# Swaps in a minibinder against phage tail tube protein GTA-gp10

The target was the phage tail tube protein GTA-gp10 from Thalassobaculum.

Target sequence: MTTKKATAPKTTPAAGHPLTLNGETVMLVPTARAMMDISQAFGGLVPAIQRVQAFDVNAVGGIIHIALGRPRTNAKMVEKTVAEVCAGDLTEATVAAAGYLSDAMSGKSEAQKPAA

Starting binder sequence: SSIKLKIAITDVIVAMYERMKAGKEFDEELWKKIKKKMKKFGVPDEIIKEFRKTLERILKENPGIDFNDLKDLKKLMEELMKFVEEVEKEEANN

In silico complex, binder last:
């Protein structure tokens, strides 16, 4: 089969993991606040990514909720994000959450802080 | 630490998914990205070589893997986690 010769736009914005929620593209960009909130909610970033590796939809939705800066004062707010993720492309959301956490745990954080 | 290898493998699956969505082949350019990602997590070159052999075997044995299918991604993740377990056993024996 012949590959197409043309056309992909090559330029993308800097860092972030896009996904589609409710027909709109949103962007997951790592921030210190989001990482702190995820760590608090999951007992650390390692437990969080391990649940994503197990394809736990509640973890995926919870991570996306926090990454989007959505309010967490009521558990139903988080449940709404989980439902939006389940109603959309769950594979895309799972991959986005996984990449989001992996980026946060890679050399970006290490570059900001000397190793102990 | 096996946790760094687990994170690296997750990052590899993300890279493969993104390449498939871009309509690009799994080629030497992808392998350069994979190697760079694994080195960033401190994975030794010997382990990266073994990982490449394992991944190439899995893909040959499963030519119909659909990266848009969550069941297929989960199966791939499970197969790659077996690789992590083998590395852990070798490190415990050394």
């Amino acid at each position: 089969m012949t590959t197409k010769k043309a056309t992909a736009p090559k330029t993308t914005p800097a860092a972030g993991h896009p996904l589609t929620l409710n027909g709109e593209t949103v962007m997951l960009v790592p921030t210190a606040r989001a990482m702190m909130d995820i760590s608090q909610a999951f007992g650390g970033l390692v437990p969080a990514i391990q649940r994503v590796q197990a394809f736990d939809v509640n973890a995926v939705g919870g991570i996306i909720h926090i990454a989007l800066g959505r309010p967490r004062t009521n558990a139903k707010m988080v449940e709404k994000t989980v439902a939006e993720v389940c109603a959309g492309d769950l594979t895309e959301a799972t991959v986005a959450a996984a990449g989001y956490l992996s980026d946060a745990m890679s050399g970006k954080s290490e570059a900001q802080k000397p190793a102990a | 630490s096996s946790i760094k290898l687990k994170i690296a493998i997750t990052d590899v699956i993300v890279a493969m998914y993104e390449r498939m969505k871009a309509g690009k082949e799994f080629d030497e350019e992808l392998w350069k990205k994979i190697k760079k990602k694994m080195k960033k997590f401190g994975v030794p070159d010997e382990i990266i070589k073994e990982f490449r052999k394992t991944l190439e075997r899995i893909l040959k044995e499963n030519p119909g893997i659909d990266f848009n299918d969550l069941k297929d991604l989960k199966k791939l993740m499970e197969e790659l986690m077996k690789f992590v377990e083998e590395v852990e056993k070798e490190e415990a024996n050394n």

All structures and binding outcomes described here were computed, and none was measured.

1. The first candidate changed binder lysine 74 to tryptophan in helix 4, where the lysine lay against target Phe55. Per the model, the swap probably lowered affinity sharply. No reliable complex was predicted, perhaps because the rigid indole could not fit where the flexible lysine had. The starting design remained the parent, the best design so far.

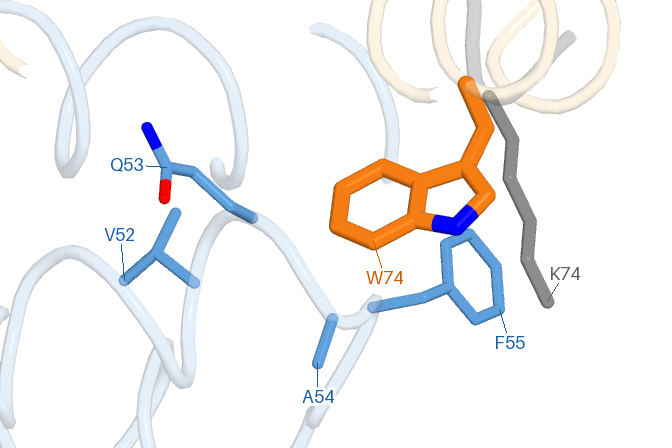
Binder lysine 74 (gray) to tryptophan (orange), with target Val52, Gln53, Ala54 and Phe55 in blue. Only one of the repeated predictions is pictured each time, with dashes for its possible hydrogen bonds; only those that persist from model to model count as bonds in the text.

2. Binder leucine 70 to phenylalanine altered a helix 4 residue touching target Phe55, Leu90, Thr91 and Thr94. The swap was predicted to improve binding greatly, and this candidate became the parent. The ring traded packing against target Thr91 for Val57, while the backbone hydrogen bond to Thr91 persisted. Binder Tyr17 and Met81 gained contacts with target Thr91 and Gln53, respectively. The larger aromatic side chain probably filled this mostly nonpolar patch better.

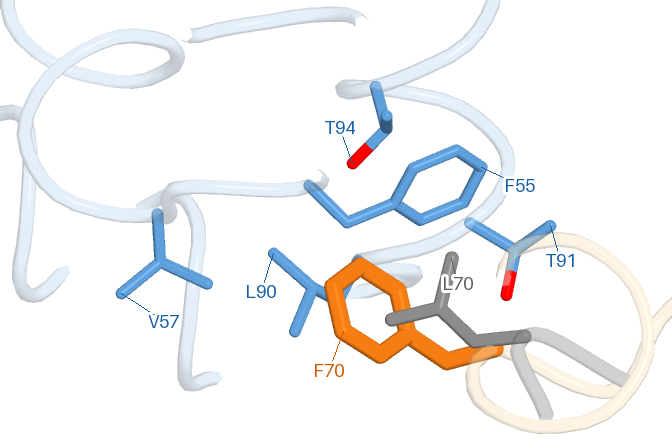
Binder leucine 70 to phenylalanine, with target Phe55, Val57, Leu90, Thr91 and Thr94.

3. Binder isoleucine 3 to serine replaced a helix 1 side chain resting on target Val46. With serine in place, predicted binding fell, and the parent was kept. Ser3 made no lasting target contact, suggesting that it was too short and polar to cover the valine.

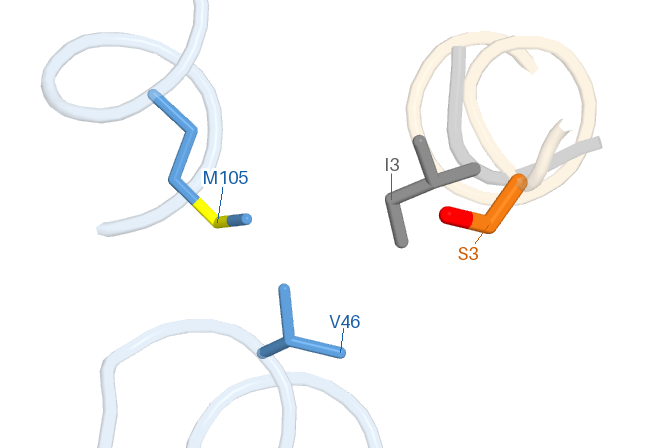
Binder isoleucine 3 to serine, with target Val46 and Met105.

4. This candidate combined binder valine 14 to aspartate, lysine 40 to serine, phenylalanine 41 to tyrosine and aspartate 69 to glutamate. The old residues, respectively, touched target Val95, lay near Lys108, rested on Ser106 and grazed Thr91. The modelled interface was plausibly far less stable, and the swaps were dropped. No dependable binding mode emerged. A charge against nonpolar target Val95 was a possible cause, though it was not tested alone.

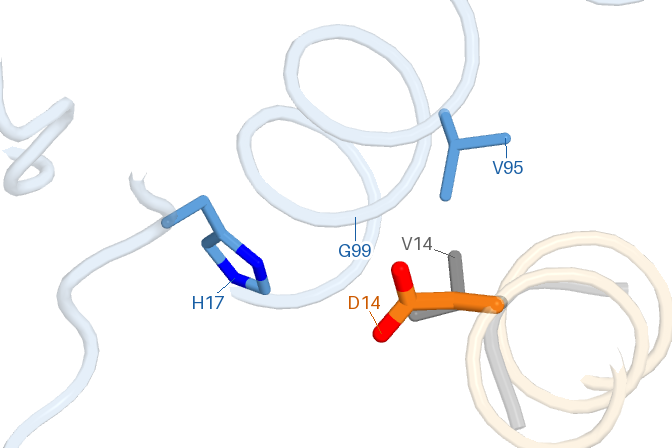
Binder valine 14 to aspartate, overlaid on the parent's pose, with target His17, Val95 and Gly99.

5. Binder isoleucine 7 to valine, lysine 21 to arginine, methionine 77 to glutamine and methionine 81 to glutamine came together. Ile7 had touched target Ser102 and Met105, and Lys21 had formed a salt bridge with target Glu92. Both methionines had contacted target Gln53, with Met77 also reaching target Phe55. Per the model, the set probably lowered affinity greatly, so the parent stood. The binder could not be placed reliably, possibly because it had lost nonpolar surface at several sites.

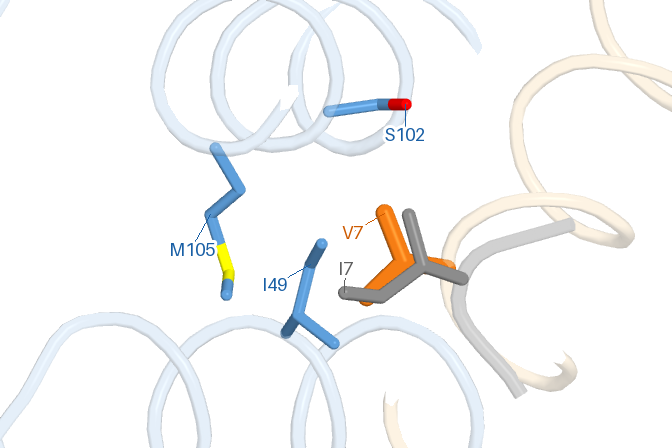
Binder isoleucine 7 to valine, with target Ile49, Ser102 and Met105.

6. Binder threonine 10 to tryptophan changed a helix 1 residue that touched target Ile49 and Ala98 and hydrogen-bonded to target Gln53. The swap was predicted to impair binding severely and was discarded. The complex became uncertain, probably because tryptophan crowded a tight site and removed the hydrogen-bonding hydroxyl.

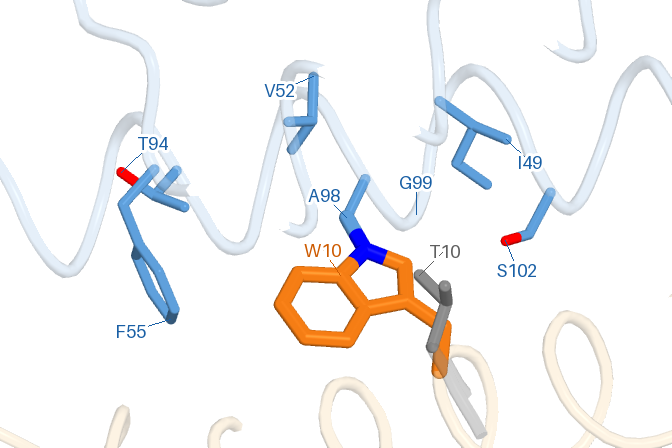
Binder threonine 10 to tryptophan, with target Ile49, Val52, Phe55, Thr94, Ala98, Gly99 and Ser102.

7. Binder leucine 73 to isoleucine reshaped a helix 4 side chain lying against target Phe55. With isoleucine in place, computed binding fell steeply, and the parent was retained. No convincing complex was found. As the two residues are isomers, shape probably mattered: isoleucine branches closer to the backbone and may have fitted poorly beside the target's ring.

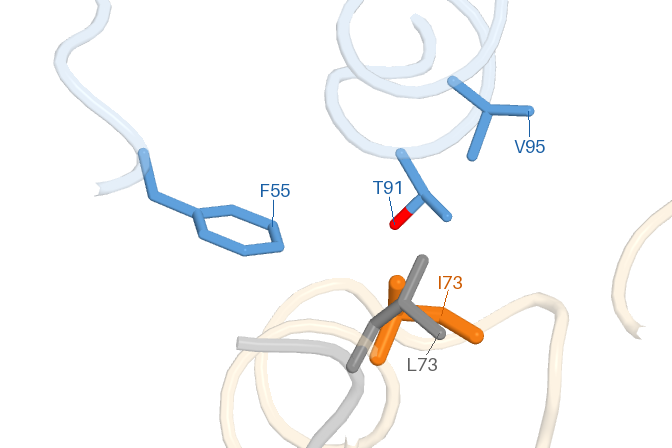
Binder leucine 73 to isoleucine, with target Phe55, Thr91 and Val95.

8. Binder lysine 74 to alanine shortened another side chain touching target Phe55. The modelled interface after this swap was plausibly less stable, and lysine was kept. Alanine still reached that ring but probably covered less of it. Together with the tryptophan result, this suggested a preference for a long, slender side chain.

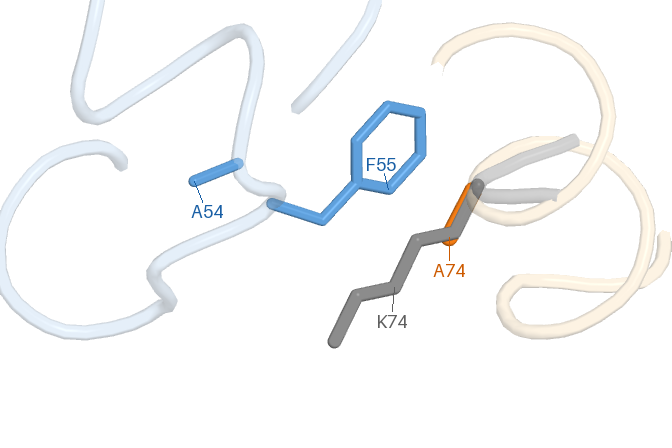
Binder lysine 74 to alanine, with target Ala54 and Phe55.

9. This candidate paired binder lysine 6 to serine with methionine 77 to glutamine. Lys6 had made a backbone hydrogen bond to target Gln53, and Met77 had touched target Gln53 and Phe55. Per the model, the pair probably lowered affinity greatly, and neither was kept. Ser6 added a hydrogen bond to target Gln53, but binder Gln77 and Met81 no longer packed there, and binder Thr10 lost target Ile49. Lost packing may have outweighed the new bond, although neither swap was isolated.

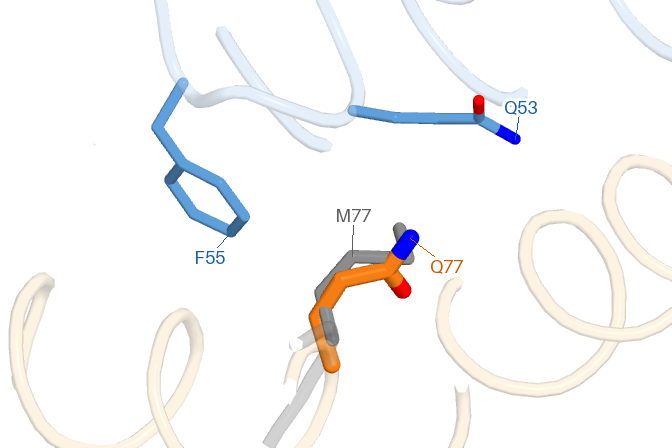
Binder methionine 77 to glutamine, with target Gln53 and Phe55.

10. Binder lysine 40 to glutamate accompanied asparagine 68 to proline. Lys40, in helix 2, had sat near the like charge of target Lys108, and loop residue Asn68 had made a backbone hydrogen bond to target Thr91. The swaps were predicted to impair binding severely and were dropped. No reliable placement emerged. Proline may have distorted the loop, outweighing any relief of charge repulsion.

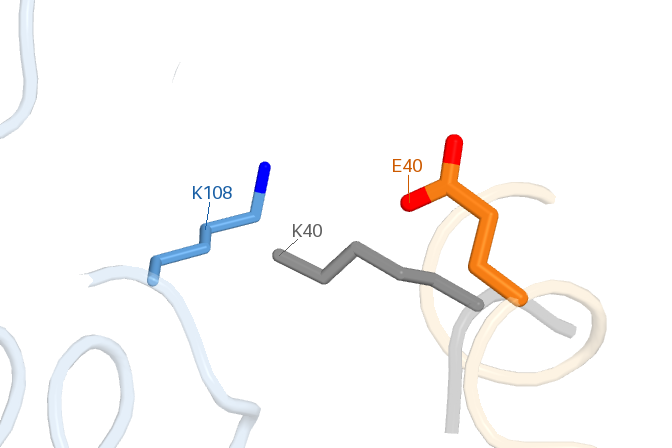
Binder lysine 40 to glutamate, overlaid on the parent's pose, with target Lys108.

11. Binder lysine 36 to serine changed a helix 2 residue with no persistent target contact. With serine in place, predicted binding rose, and the candidate became the parent. Serine formed no lasting contact either, so the contacts did not explain the gain.

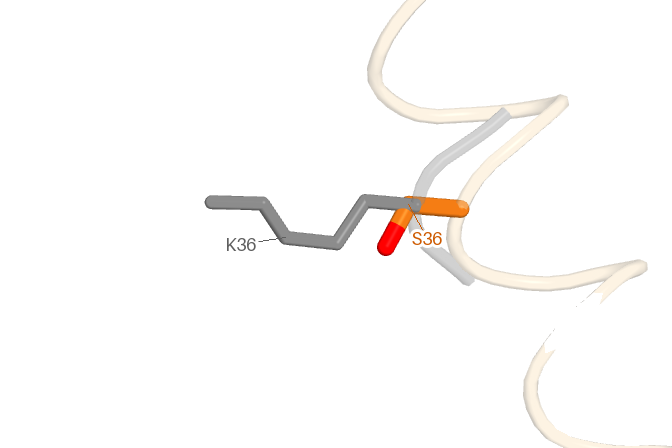
Binder lysine 36 to serine, with no target residue near enough to be drawn.

12. This candidate combined binder valine 14 to leucine, tyrosine 17 to tryptophan, phenylalanine 67 to valine and asparagine 68 to proline. Val14 and Tyr17 had rested on target Val95, while target Thr91 had touched Tyr17, brushed Phe67 and hydrogen-bonded with Asn68. The computed interface was plausibly much less stable, and the parent stood. The bound arrangement was uncertain. Crowding around target Val95 or a proline-constrained loop could have contributed.

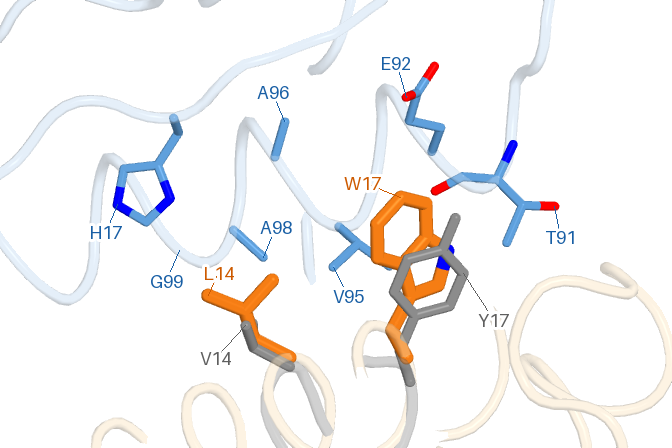
Binder tyrosine 17 to tryptophan and valine 14 to leucine, overlaid on the parent's pose, with target residues including Thr91, Val95, Ala98 and Gly99.

13. Binder glutamate 18 to arginine was paired with methionine 81 to leucine. Glu18, in helix 1, had lacked a regular target partner, and Met81, in helix 4, had touched target Gln53. Per the model, the pair probably boosted affinity, and both were carried forward. Arg18 lay against target His17 and hydrogen-bonded to it, Leu81 kept the Gln53 contact, and binder Val14 gained target Ala98. Arginine's reach plausibly extended the interface, but the two contributions were not separated.

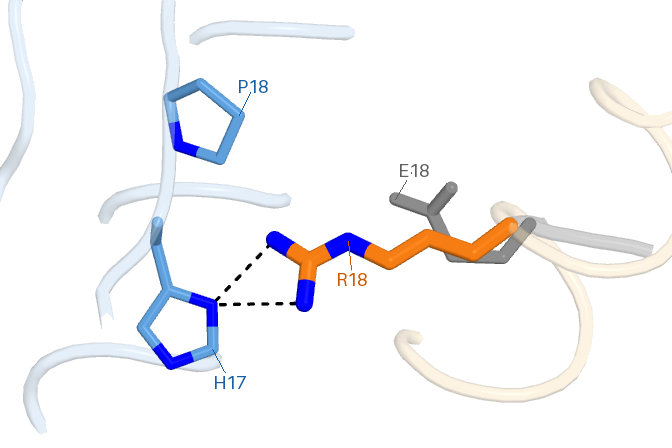
Binder glutamate 18 to arginine, with target His17 and Pro18.

14. Binder lysine 6 to glutamate altered the helix 1 residue with a backbone hydrogen bond to target Gln53. The swap probably made no appreciable difference to predicted binding, and the parent was kept. Glu6 retained that bond and added one to target Gln50, which perhaps only replaced bonds to water.

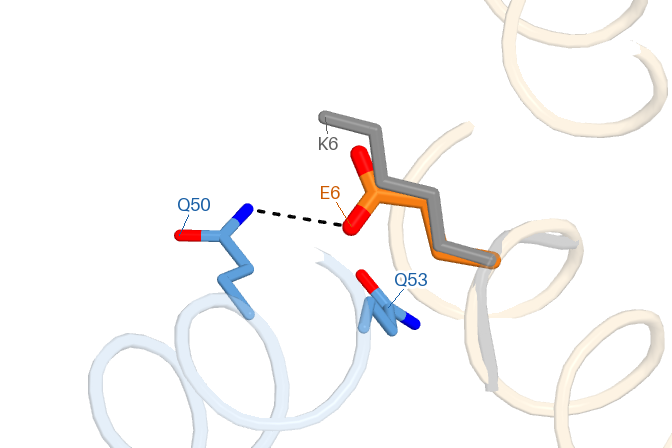
Binder lysine 6 to glutamate, with target Gln50 and Gln53.

15. Binder lysine 6 to glutamate was combined with aspartate 11 to serine, asparagine 68 to glycine and glutamate 78 to glutamine. Lys6 and Asn68 had made backbone hydrogen bonds to target Gln53 and Thr91, respectively. Asp11 had hydrogen-bonded to target Ser102 near target Asp103, and Glu78 had made no lasting contact. With these swaps in place, predicted binding rose, giving a new parent. Glu6 again bonded to target Gln50, Gly68 kept the backbone bond, Ser11 only grazed target Ser102, and Gln78 remained unengaged. Binder Val14 gained target Gly99. Reduced repulsion from target Asp103 or a more pliable loop may have helped, since Glu6 alone had changed little.

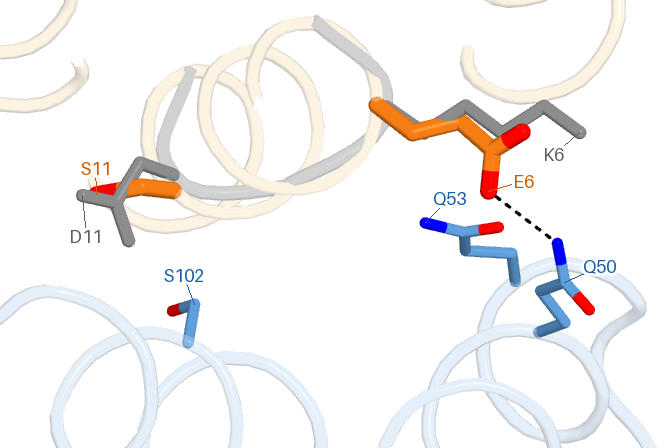
Binder lysine 6 to glutamate and aspartate 11 to serine, with target Gln50, Gln53 and Ser102.

16. Binder aspartate 69 to lysine reversed the charge of a loop residue in marginal contact with target Thr91. The modelled interface after the swap was plausibly less stable, and aspartate was kept. Lysine likewise only brushed Thr91. Binder Phe70 gained packing there, but binder Gly68 lost its backbone hydrogen bond, suggesting an unfavorable shift of the loop.

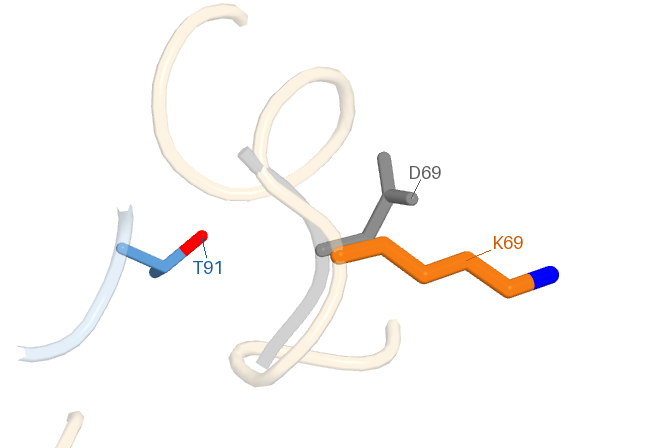
Binder aspartate 69 to lysine, with target Thr91.

Candidate 15 was the best overall, with a confidently modelled interface and far better predicted binding than the starting design. Its new residues were Glu6, Ser11, Arg18, Ser36, Gly68, Phe70, Gln78 and Leu81.

Final binder sequence: SSIKLEIAITSVIVAMYRRMKAGKEFDEELWKKIKSKMKKFGVPDEIIKEFRKTLERILKENPGIDFGDFKDLKKLMQELLKFVEEVEKEEANN

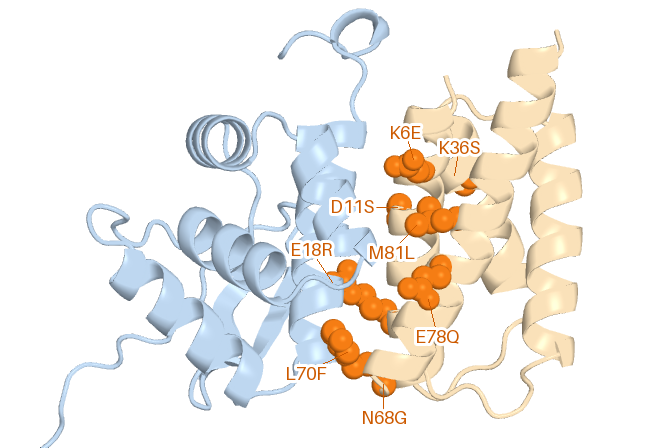
The final complex, with the target pale blue, the binder pale orange and side chains differing from the start as orange spheres.

The predictions favored closely fitted packing around target Phe55, supplied by binder helix 4: an aromatic ring at position 70, leucine at 73, a long flexible chain at 74 and probably methionine at 77. On binder helix 1, they favored a nonpolar residue at 3 against target Val46 and compact threonine at 10 beside target Ile49, Gln53 and Ala98. Binder Ile7, Val14 and Tyr17 completed this face, although they were varied only in combinations.

At the edges, the favored binders had arginine at 18 against target His17, leucine at 81 against target Gln53, a neutral residue at 11 and backbone hydrogen bonds from positions 68 and 70 to target Thr91. Serine at 36 helped for no evident reason. The predictions disfavored tryptophan at binder positions 10 and 74, isoleucine at 73, shortened side chains at 3 and 74, and lysine at 69. Less certainly, because each came with other swaps, they also disfavored aspartate or leucine at 14, proline at 68 and glutamine at 77.